Nanobody substitutions against a Clostridioides difficile PRD domain-containing protein

The surface this nanobody covers is mostly helical, with positively charged side chains and histidines beside hydrophobic and aromatic patches. The target is a PRD domain-containing protein from Clostridioides difficile, and the sequence may represent just one of its domains. All structures and binding effects described here are computed, and none has been measured.

Target sequence: MNAQLSEGHTLASDITKLIQEVLSIVRYHFRIEFHEESVFYYRFIMHLKFFAQRLLLDSAHEGETDKELLSIIKSKYNKEFECVVKIKNFIKKQYNYILTDDELIYLTIHLAKVVKDSNM

Starting nanobody: QVQLVQSGGGLVQAGGSLRLSCAASVRSAYLLDAGWYRQAPGKQRELVADIDIGGLAFYADSGKGRFTISRDNAKNTVYLQMNRLKPEDTAVYYCHADIIFGNQPDAWGQGTQVTVSS

Folding the sequences together gives this model.
Amino acid sequence: MNAQLSEGHTLASDITKLIQEVLSIVRYHFRIEFHEESVFYYRFIMHLKFFAQRLLLDSAHEGETDKELLSIIKSKYNKEFECVVKIKNFIKKQYNYILTDDELIYLTIHLAKVVKDSNM
Amino acid sequence: QVQLVQSGGGLVQAGGSLRLSCAASVRSAYLLDAGWYRQAPGKQRELVADIDIGGLAFYADSGKGRFTISRDNAKNTVYLQMNRLKPEDTAVYYCHADIIFGNQPDAWGQGTQVTVSS
Repeated sequence: MNAQLSEGHTLASDITKLIQEVLSIVRYHFRIEFHEESVFYYRFIMHLKFFAQRLLLDSAHEGETDKELLSIIKSKYNKEFECVVKIKNFIKKQYNYILTDDELIYLTIHLAKVVKDSNM
Repeated sequence: QVQLVQSGGGLVQAGGSLRLSCAASVRSAYLLDAGWYRQAPGKQRELVADIDIGGLAFYADSGKGRFTISRDNAKNTVYLQMNRLKPEDTAVYYCHADIIFGNQPDAWGQGTQVTVSS
């Protein structure tokens, strides 16, 4: 089912749904509970919100790919990147959208901070 | 060790503007979350603004509405635009960033003096 078949939904509800789907993937992958009062969780949610808005409104993403940084991030945060790959595959399947390298970098770094915070 | 190199600052009349810049000393260092702090004589260092790698900014009340933090990830540089400066903004301003470079987790800038005359 693509986003156009859900035109009976508001943009806000579709954004919320996408965010909850991503959070479920993260919870399942790491078996964690988020510290929802932390700045790390807040920033993660805000970036998910901005990402969801761009995706659902079919807006252009302006970032440049830094292949070297992506390689370093994959190596440094390999467990988090494994989760981001699951998110990438989910988004492609459910929304027919391919995450850019910049989006993969952003998700991995923010996820790493949220996961580290959740384990404290 | 990577250092953050600051530029901008100086003496300005009240109501004026300054733009501060902060960049890693080596191109192989990547800036993650970054921010600006300030310290007036006899006071504790305080946060002015910070910005995460994705560009989401936070501002302390002291500069909200007058200051804008931004970043250029291609240049590995963070900026603070300060408008409508007041004498109470007089301080040494420091940038700080979490970084990727070897085992070094973060870096500070050397500090730059901002002086706002009445």

Residues are numbered sequentially along each chain, without an antibody numbering scheme. Substitutions are always in the nanobody. Each candidate is made from, and compared with, the baseline: the best design so far, initially the starting nanobody.

1. What do Ile53Trp and Ile100Gln do together? In CDR2, Ile53 rests against the target's Tyr106 and Ile109, while Ile100 in CDR3 only grazes target Leu69, Ile72, Ile73 and Lys76. Result: The pair is predicted to be harmful, and no reliable binding pose emerges. Tryptophan may be too bulky, or glutamine too polar for its mostly hydrophobic surroundings.

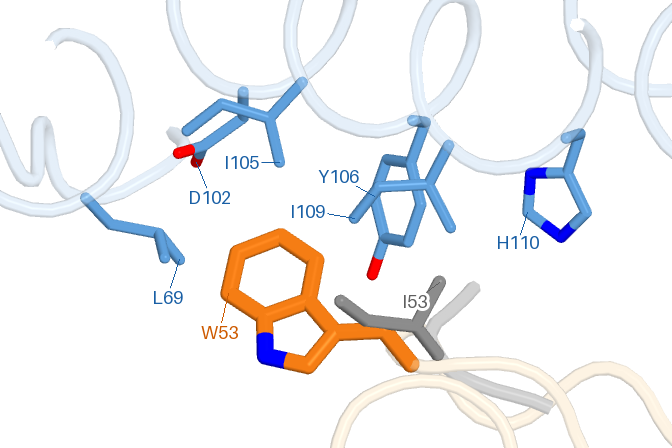
Ile53Trp near target Tyr106 and Ile109, with the old side chain gray, the new one orange and target residues blue. Here and below, any dashes link polar atoms that lie close in one sampled model; some don't hold up in repeat predictions, and the text doesn't count them.

2. How does Asp52Glu with Phe58Asp fare? Both sit in CDR2. Asp52 lies against target Arg43, His47 and His110 and hydrogen-bonds to His47; Phe58 covers target Tyr42 and Arg43. Result: This is a poorer predicted binder that cannot be placed with confidence. The longer acid may misalign the hydrogen bond, and aspartate cannot supply the ring's packing surface.

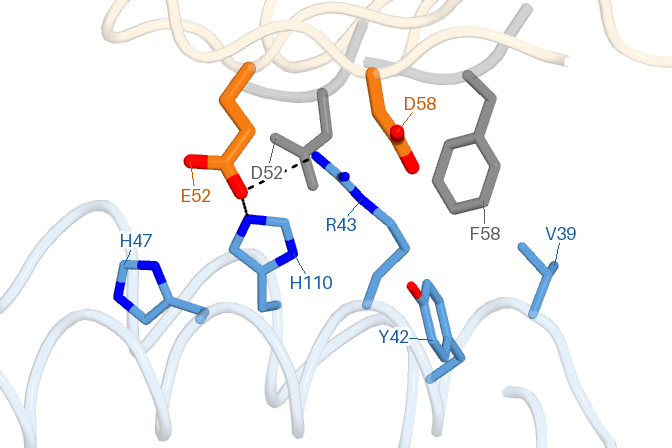
Asp52Glu and Phe58Asp with target Tyr42, Arg43, His47 and His110.

3. What is the effect of Asp98Phe? Asp98, in CDR3, forms a salt bridge with the target's Lys113. Result: The substitution is predicted to diminish binding, and the pose becomes uncertain. Phenylalanine cannot pair with the lysine's charge, which suggests that this salt bridge matters.

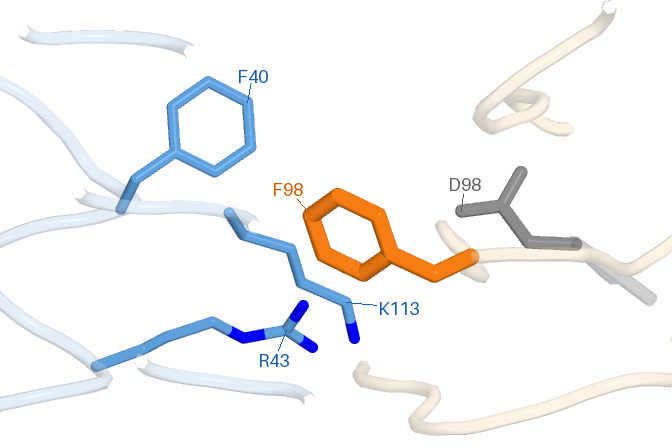
Asp98Phe with target Phe40, Arg43 and Lys113.

4. What happens with Asp50Phe? This CDR2 aspartate makes a salt bridge to target Arg43. Result: The candidate is expected to be a weaker binder, with no dependable pose. A large ring with no hydrogen-bonding group is probably a poor replacement for the arginine's small polar partner.

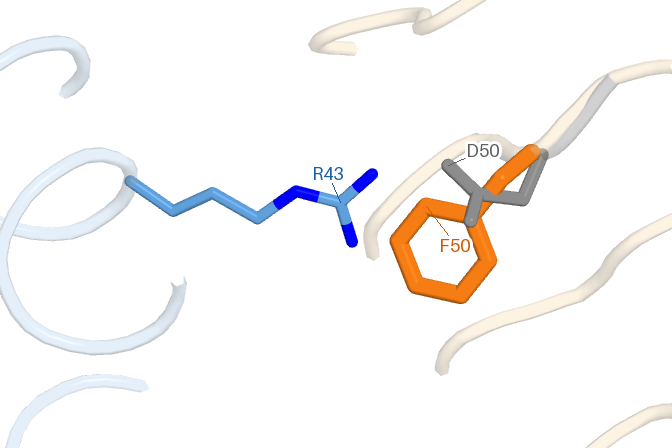
Asp50Phe, laid onto the earlier design's pose, beside target Arg43.

5. How do Leu32Arg and Asp52Ser compare with the baseline? Leu32 in CDR1 brushes target Ile109, and Asp52 meets target Arg43, His47 and His110. Result: Together they are predicted to be harmful and leave the pose unresolved. Adding a positive charge while removing a negative one plausibly suits this basic surface badly, though neither substitution can be singled out.

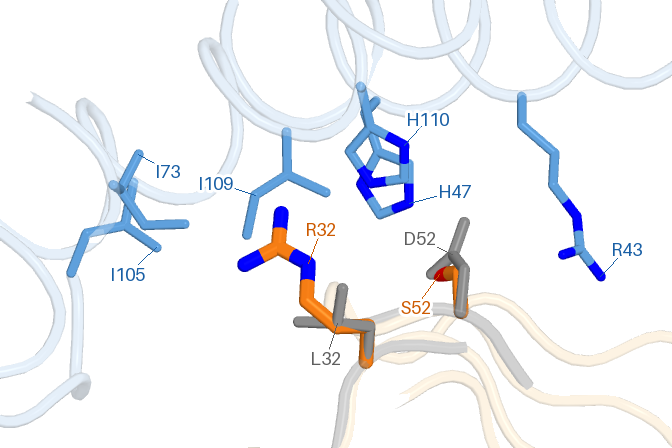
Leu32Arg and Asp52Ser, laid onto the earlier design's pose, near target Arg43, His47, Ile109 and His110.

6. What comes of Asp50Gln with Gly54Pro? Asp50 pairs with target Arg43, and Gly54 in CDR2 lightly touches target His47, Tyr106 and His110. Result: A poorer predicted binder, again without a trustworthy pose. Proline may strain a loop that had a flexible glycine, or glutamine may be too long to meet the arginine well.

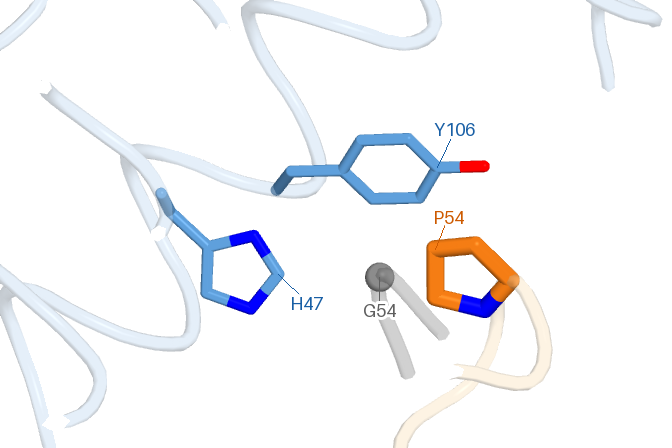
Gly54Pro beside target His47 and Tyr106.

7. What does Asp98Glu do? It lengthens by one carbon the acid that pairs with target Lys113. Result: The substitution is predicted to boost binding, and this candidate becomes the baseline. Glu98 keeps the salt bridge. Elsewhere, the nanobody's Asp52 gains a salt bridge to target Arg43, and its Leu56 a backbone hydrogen bond with the same arginine. The extra reach may let CDR2 settle more favorably while the lysine stays paired.

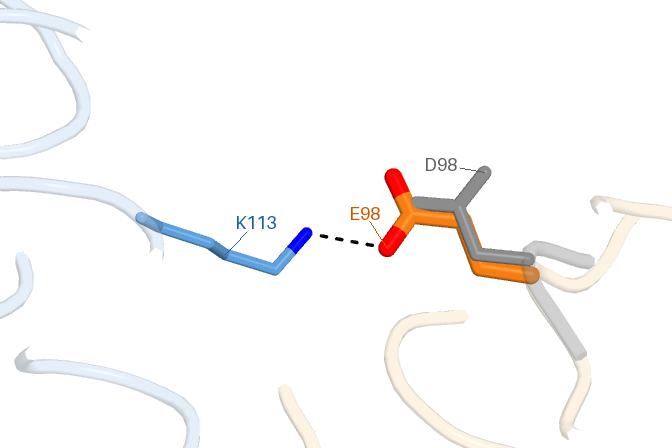
Asp98Glu with target Lys113.

8. How does Asp50Val with Phe58Trp fare? In the new baseline, Asp50 still pairs with target Arg43, which Phe58 now only skims. Result: The candidate is expected to be a weaker binder. Trp58 spreads over target Val39, Tyr42 and Arg43, and the nanobody's Asp33 picks up a salt bridge to that arginine. But Val50 merely leans on it, and the nanobody's Ile53 loses target Ile109. The added packing may not repay the loss of a polar partner at position 50.

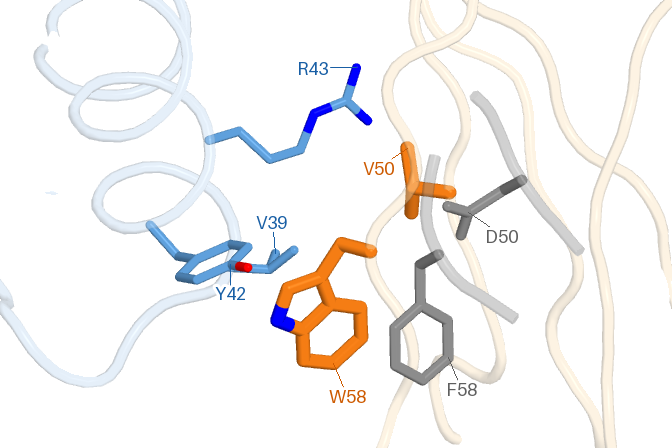
Phe58Trp and Asp50Val with target Val39, Tyr42 and Arg43.

9. What follows from Asp50Asn and Gly54Asn? Asp50 has its salt bridge to target Arg43, while Gly54 scarcely reaches target His47, Tyr106 and His110. Result: The pair is predicted to be helpful, and both join the baseline. Asn50 hydrogen-bonds to the arginine, partly through backbone. Asn54 fits against target His47 and Tyr106 and hydrogen-bonds to His110. In CDR1, Arg27 gains a salt bridge to target Asp66, and Leu32 packs against target Ile109 and Lys113. Position 50 evidently can do without a charge here, and position 54 may fill a gap, but their shares of the gain are unknown.

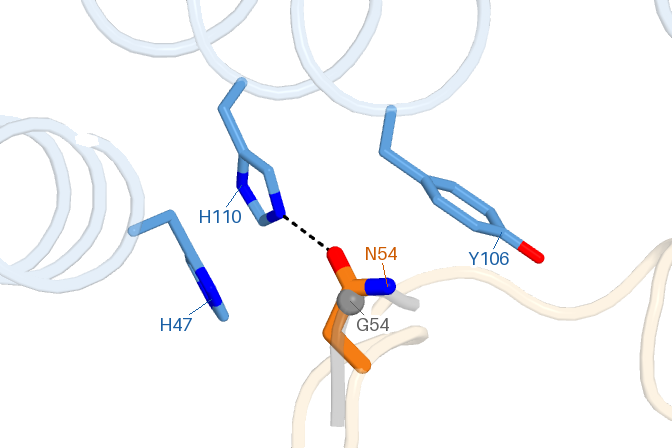
Gly54Asn among target His47, Tyr106 and His110.

10. What do Leu31Ile and Phe58Leu change? Leu31 in CDR1 has no lasting contact with the target, and Phe58 now rests on target Val39. Result: This is a better predicted binder, and both substitutions are carried forward. Ile31 also stays clear of the target, while Leu58 reaches target Val39, Tyr42 and Arg43. The nanobody's Tyr30 shifts its hydrogen bond from target Glu68 to Asp66, as Arg27 loses its salt bridge and Leu32 leaves target Ile109. Leucine may fit the patch better than a rigid ring, although Ile31 could contribute by shaping CDR1.

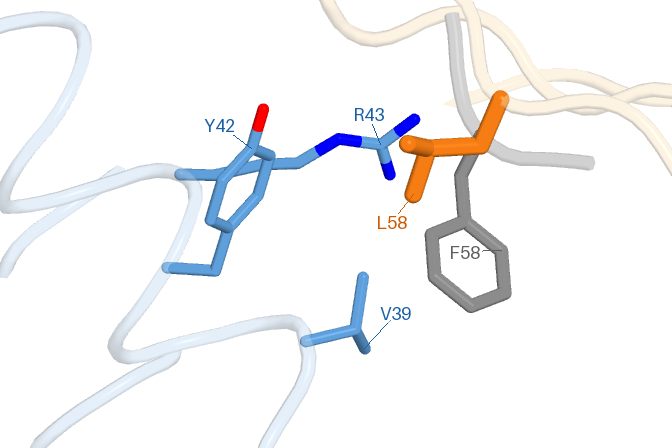
Phe58Leu with target Val39, Tyr42 and Arg43.

11. How does the nanobody respond to Asp52Pro with Ile53Phe? Asp52 has a salt bridge to target Arg43, a hydrogen bond to His47 and contact with His110; Ile53 lies on target Tyr106. Result: The pair is predicted to diminish binding sharply, with no convincing pose. Proline can make neither polar interaction and may distort CDR2, while the larger ring could add crowding.

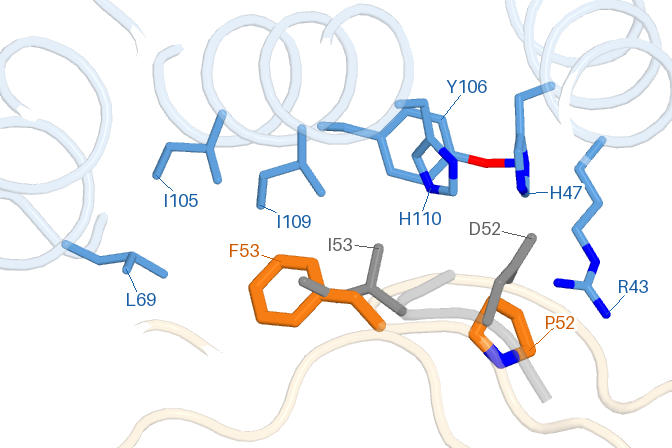
Ile53Phe and Asp52Pro near target Arg43, His47, Tyr106 and His110.

12. What about Asp33Glu with Leu56Met? Asp33 in CDR1 forms salt bridges with target Arg43 and Lys113. Leu56 in CDR2 nestles against target Tyr42, Arg43 and Met46. Result: The candidate is a poorer predicted binder. Glu33 keeps the salt bridges, Met56 keeps the backbone hydrogen bond with Arg43, and the nanobody's Asn54 gains a hydrogen bond to target His47. Met56 no longer packs on the tyrosine, however. That loss, or the greater flexibility of both side chains, may account for the decline.

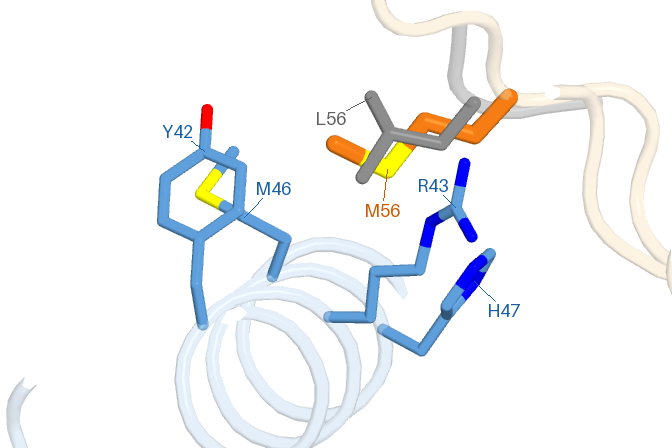
Leu56Met with target Tyr42, Arg43, Met46 and His47.

13. What does Ile51Thr do? Ile51, in CDR2, makes only glancing contact with target Arg43. Result: It is predicted to be harmless but brings no gain, so the baseline stays. Thr51 is just as peripheral. The nanobody's Leu56 trades target Tyr42 for His47, while Asp33 loses its salt bridge and Asn50 its backbone hydrogen bond to target Arg43. The contacts do not explain why these losses cost so little.

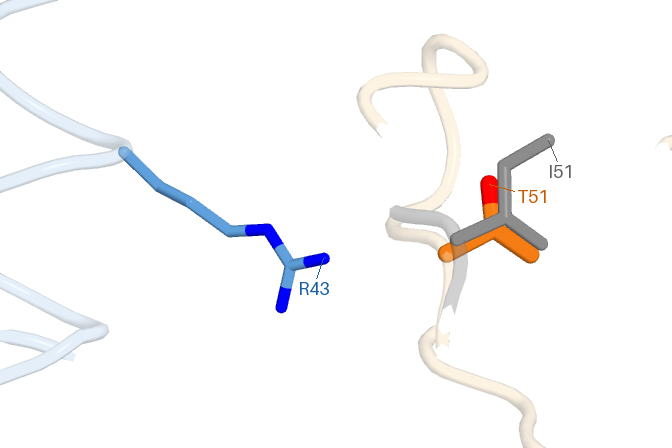
Ile51Thr near target Arg43.

14. How do Ala29Val and Asn103Asp fare? Neither Ala29 in CDR1 nor Asn103 in CDR3 touches the target consistently. Result: Predicted binding is about the same, and neither is kept. The new side chains also stay off the target, so the added acid apparently finds no partner.

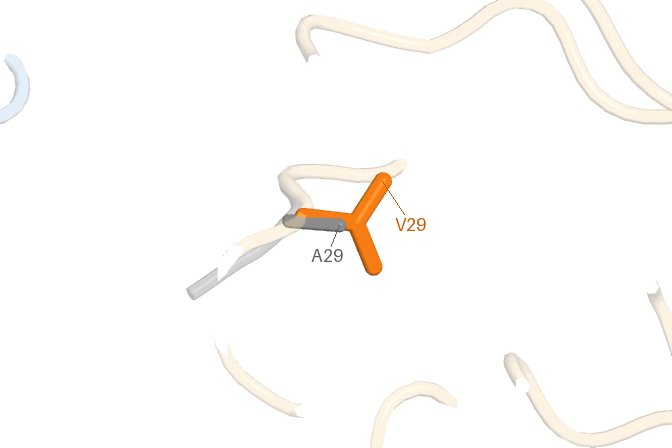
Ala29Val, with no target residue close enough to draw.

15. What is the effect of Tyr30Leu with Leu58Gly? Tyr30 hydrogen-bonds to target Asp66 and lies against it and Leu69; Leu58 covers target Val39, Tyr42 and Arg43. Result: This is expected to be a much weaker binder, and its pose is uncertain. Losing the tyrosine's ring and hydroxyl along with the whole side chain at 58 probably loosens separate parts of the interface at once.

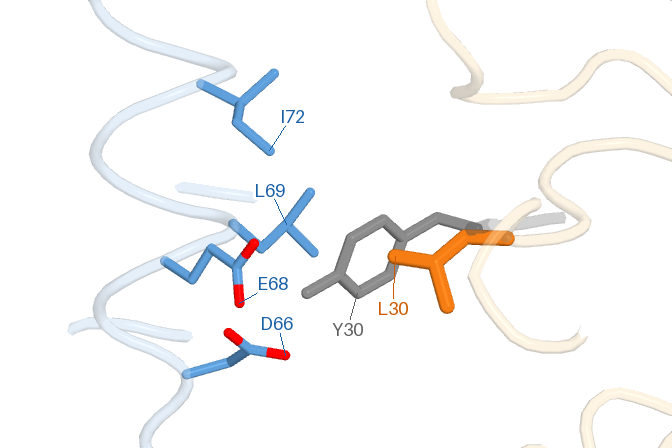
Tyr30Leu, laid onto the earlier design's pose, near target Asp66, Glu68, Leu69 and Ile72.

16. What happens with Tyr30Phe and Asp52Gly? Tyr30 is bonded to target Asp66, and Asp52 to target Arg43 and His47. Result: The pair is predicted to be very harmful, and no reliable pose is found. Phenylalanine keeps the ring but lacks the hydroxyl, while glycine removes the acid altogether. The loss at 52 might suffice, so the hydroxyl's own value remains unclear.

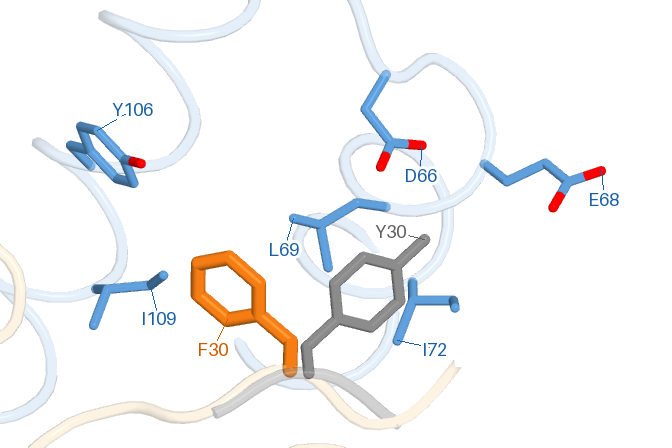
Tyr30Phe near target Asp66, Glu68, Leu69 and Ile72.

17. What does Asp52Tyr do on its own? Asp52 sits among target Arg43, His47 and His110. Result: The candidate is a far poorer predicted binder, with no settled pose. Here the loss belongs to position 52 alone. Since every candidate replacing this aspartate has fared worse, even with glutamate, the site probably needs both its charge and its short length.

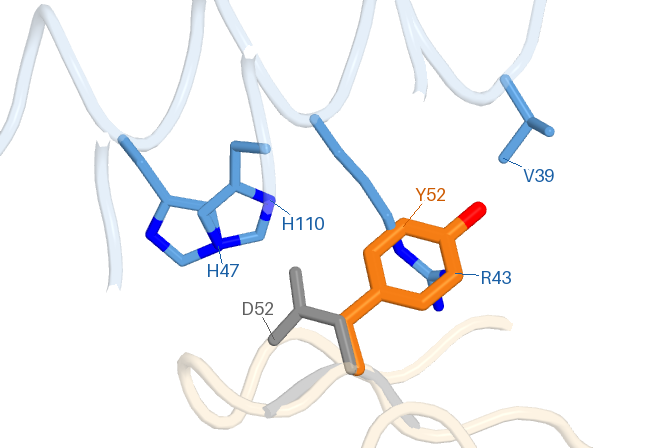
Asp52Tyr, laid onto the earlier design's pose, with target Val39, Arg43, His47 and His110.

18. How does Ala29Val fare alone? Ala29 has no regular partner on the target. Result: The substitution is predicted to be neutral, and the baseline is retained. Val29 finds no partner either, so its extra bulk presumably lies outside the interface.

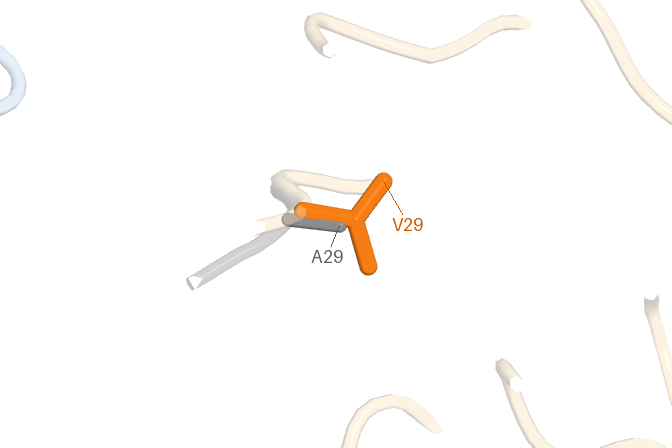
Ala29Val, with no target residue within drawing distance.

19. What do Ala29Val and Asp106Asn do together? Like Ala29, the nanobody's Asp106 in CDR3 makes no sustained contact with the target. Result: The pair is predicted to leave binding essentially unchanged and is not adopted. Both new residues remain away from the target, suggesting that this charge contributes little.

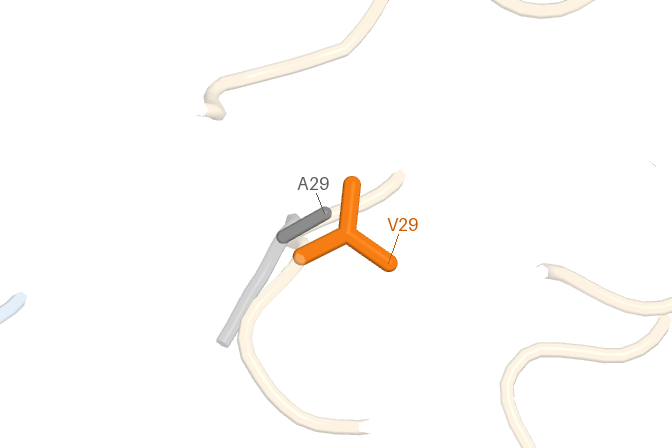
Ala29Val, with no target residue near enough to show.

The best design overall is candidate 10, which carries Leu31Ile, Asp50Asn, Gly54Asn, Phe58Leu and Asp98Glu. It is a far better predicted binder than the starting nanobody, and its interface is modelled with confidence.

Final nanobody: QVQLVQSGGGLVQAGGSLRLSCAASVRSAYILDAGWYRQAPGKQRELVANIDINGLALYADSGKGRFTISRDNAKNTVYLQMNRLKPEDTAVYYCHAEIIFGNQPDAWGQGTQVTVSS

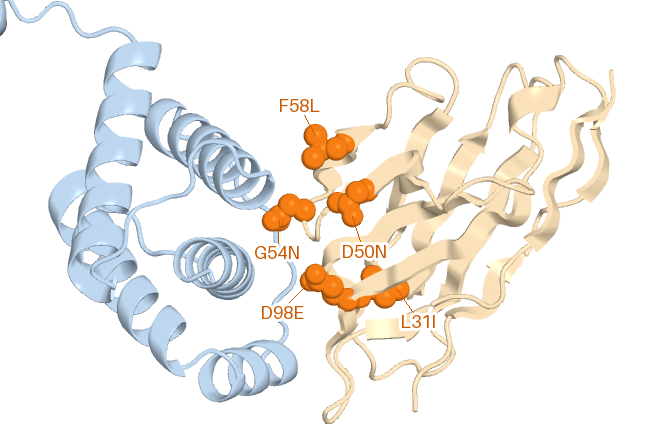
The final complex, with the target pale blue, the nanobody pale orange and side chains that differ from the start as orange spheres.

Against this target, the predictions favor acids and small polar side chains facing its Arg43, Lys113 and histidines. In the nanobody, Asp52 links target Arg43 and His47, Asp33 spans Arg43 and Lys113, and glutamate serves better than aspartate at 98 opposite Lys113. Asparagines at 50 and 54, favored as a pair, hydrogen-bond to target Arg43 and His110 respectively.

Around this polar center, the predictions favor medium-sized aliphatic side chains: Ile53 on target Tyr106, and Leu56 and Leu58 over the patch formed by target Val39, Tyr42, Arg43 and Met46. The nanobody's Tyr30 adds packing and a hydrogen bond at target Asp66. Support for these choices comes from paired substitutions and is less certain, while the substitutions tried at 29, 51, 103 and 106 make little difference.

The predictions argue against replacing Asp52, putting hydrophobic side chains at 50 or phenylalanine at 98, and, more tentatively, using aromatics at 53 or proline in CDR2. They favor matching each side chain's length and polarity to its partner over simply adding bulk.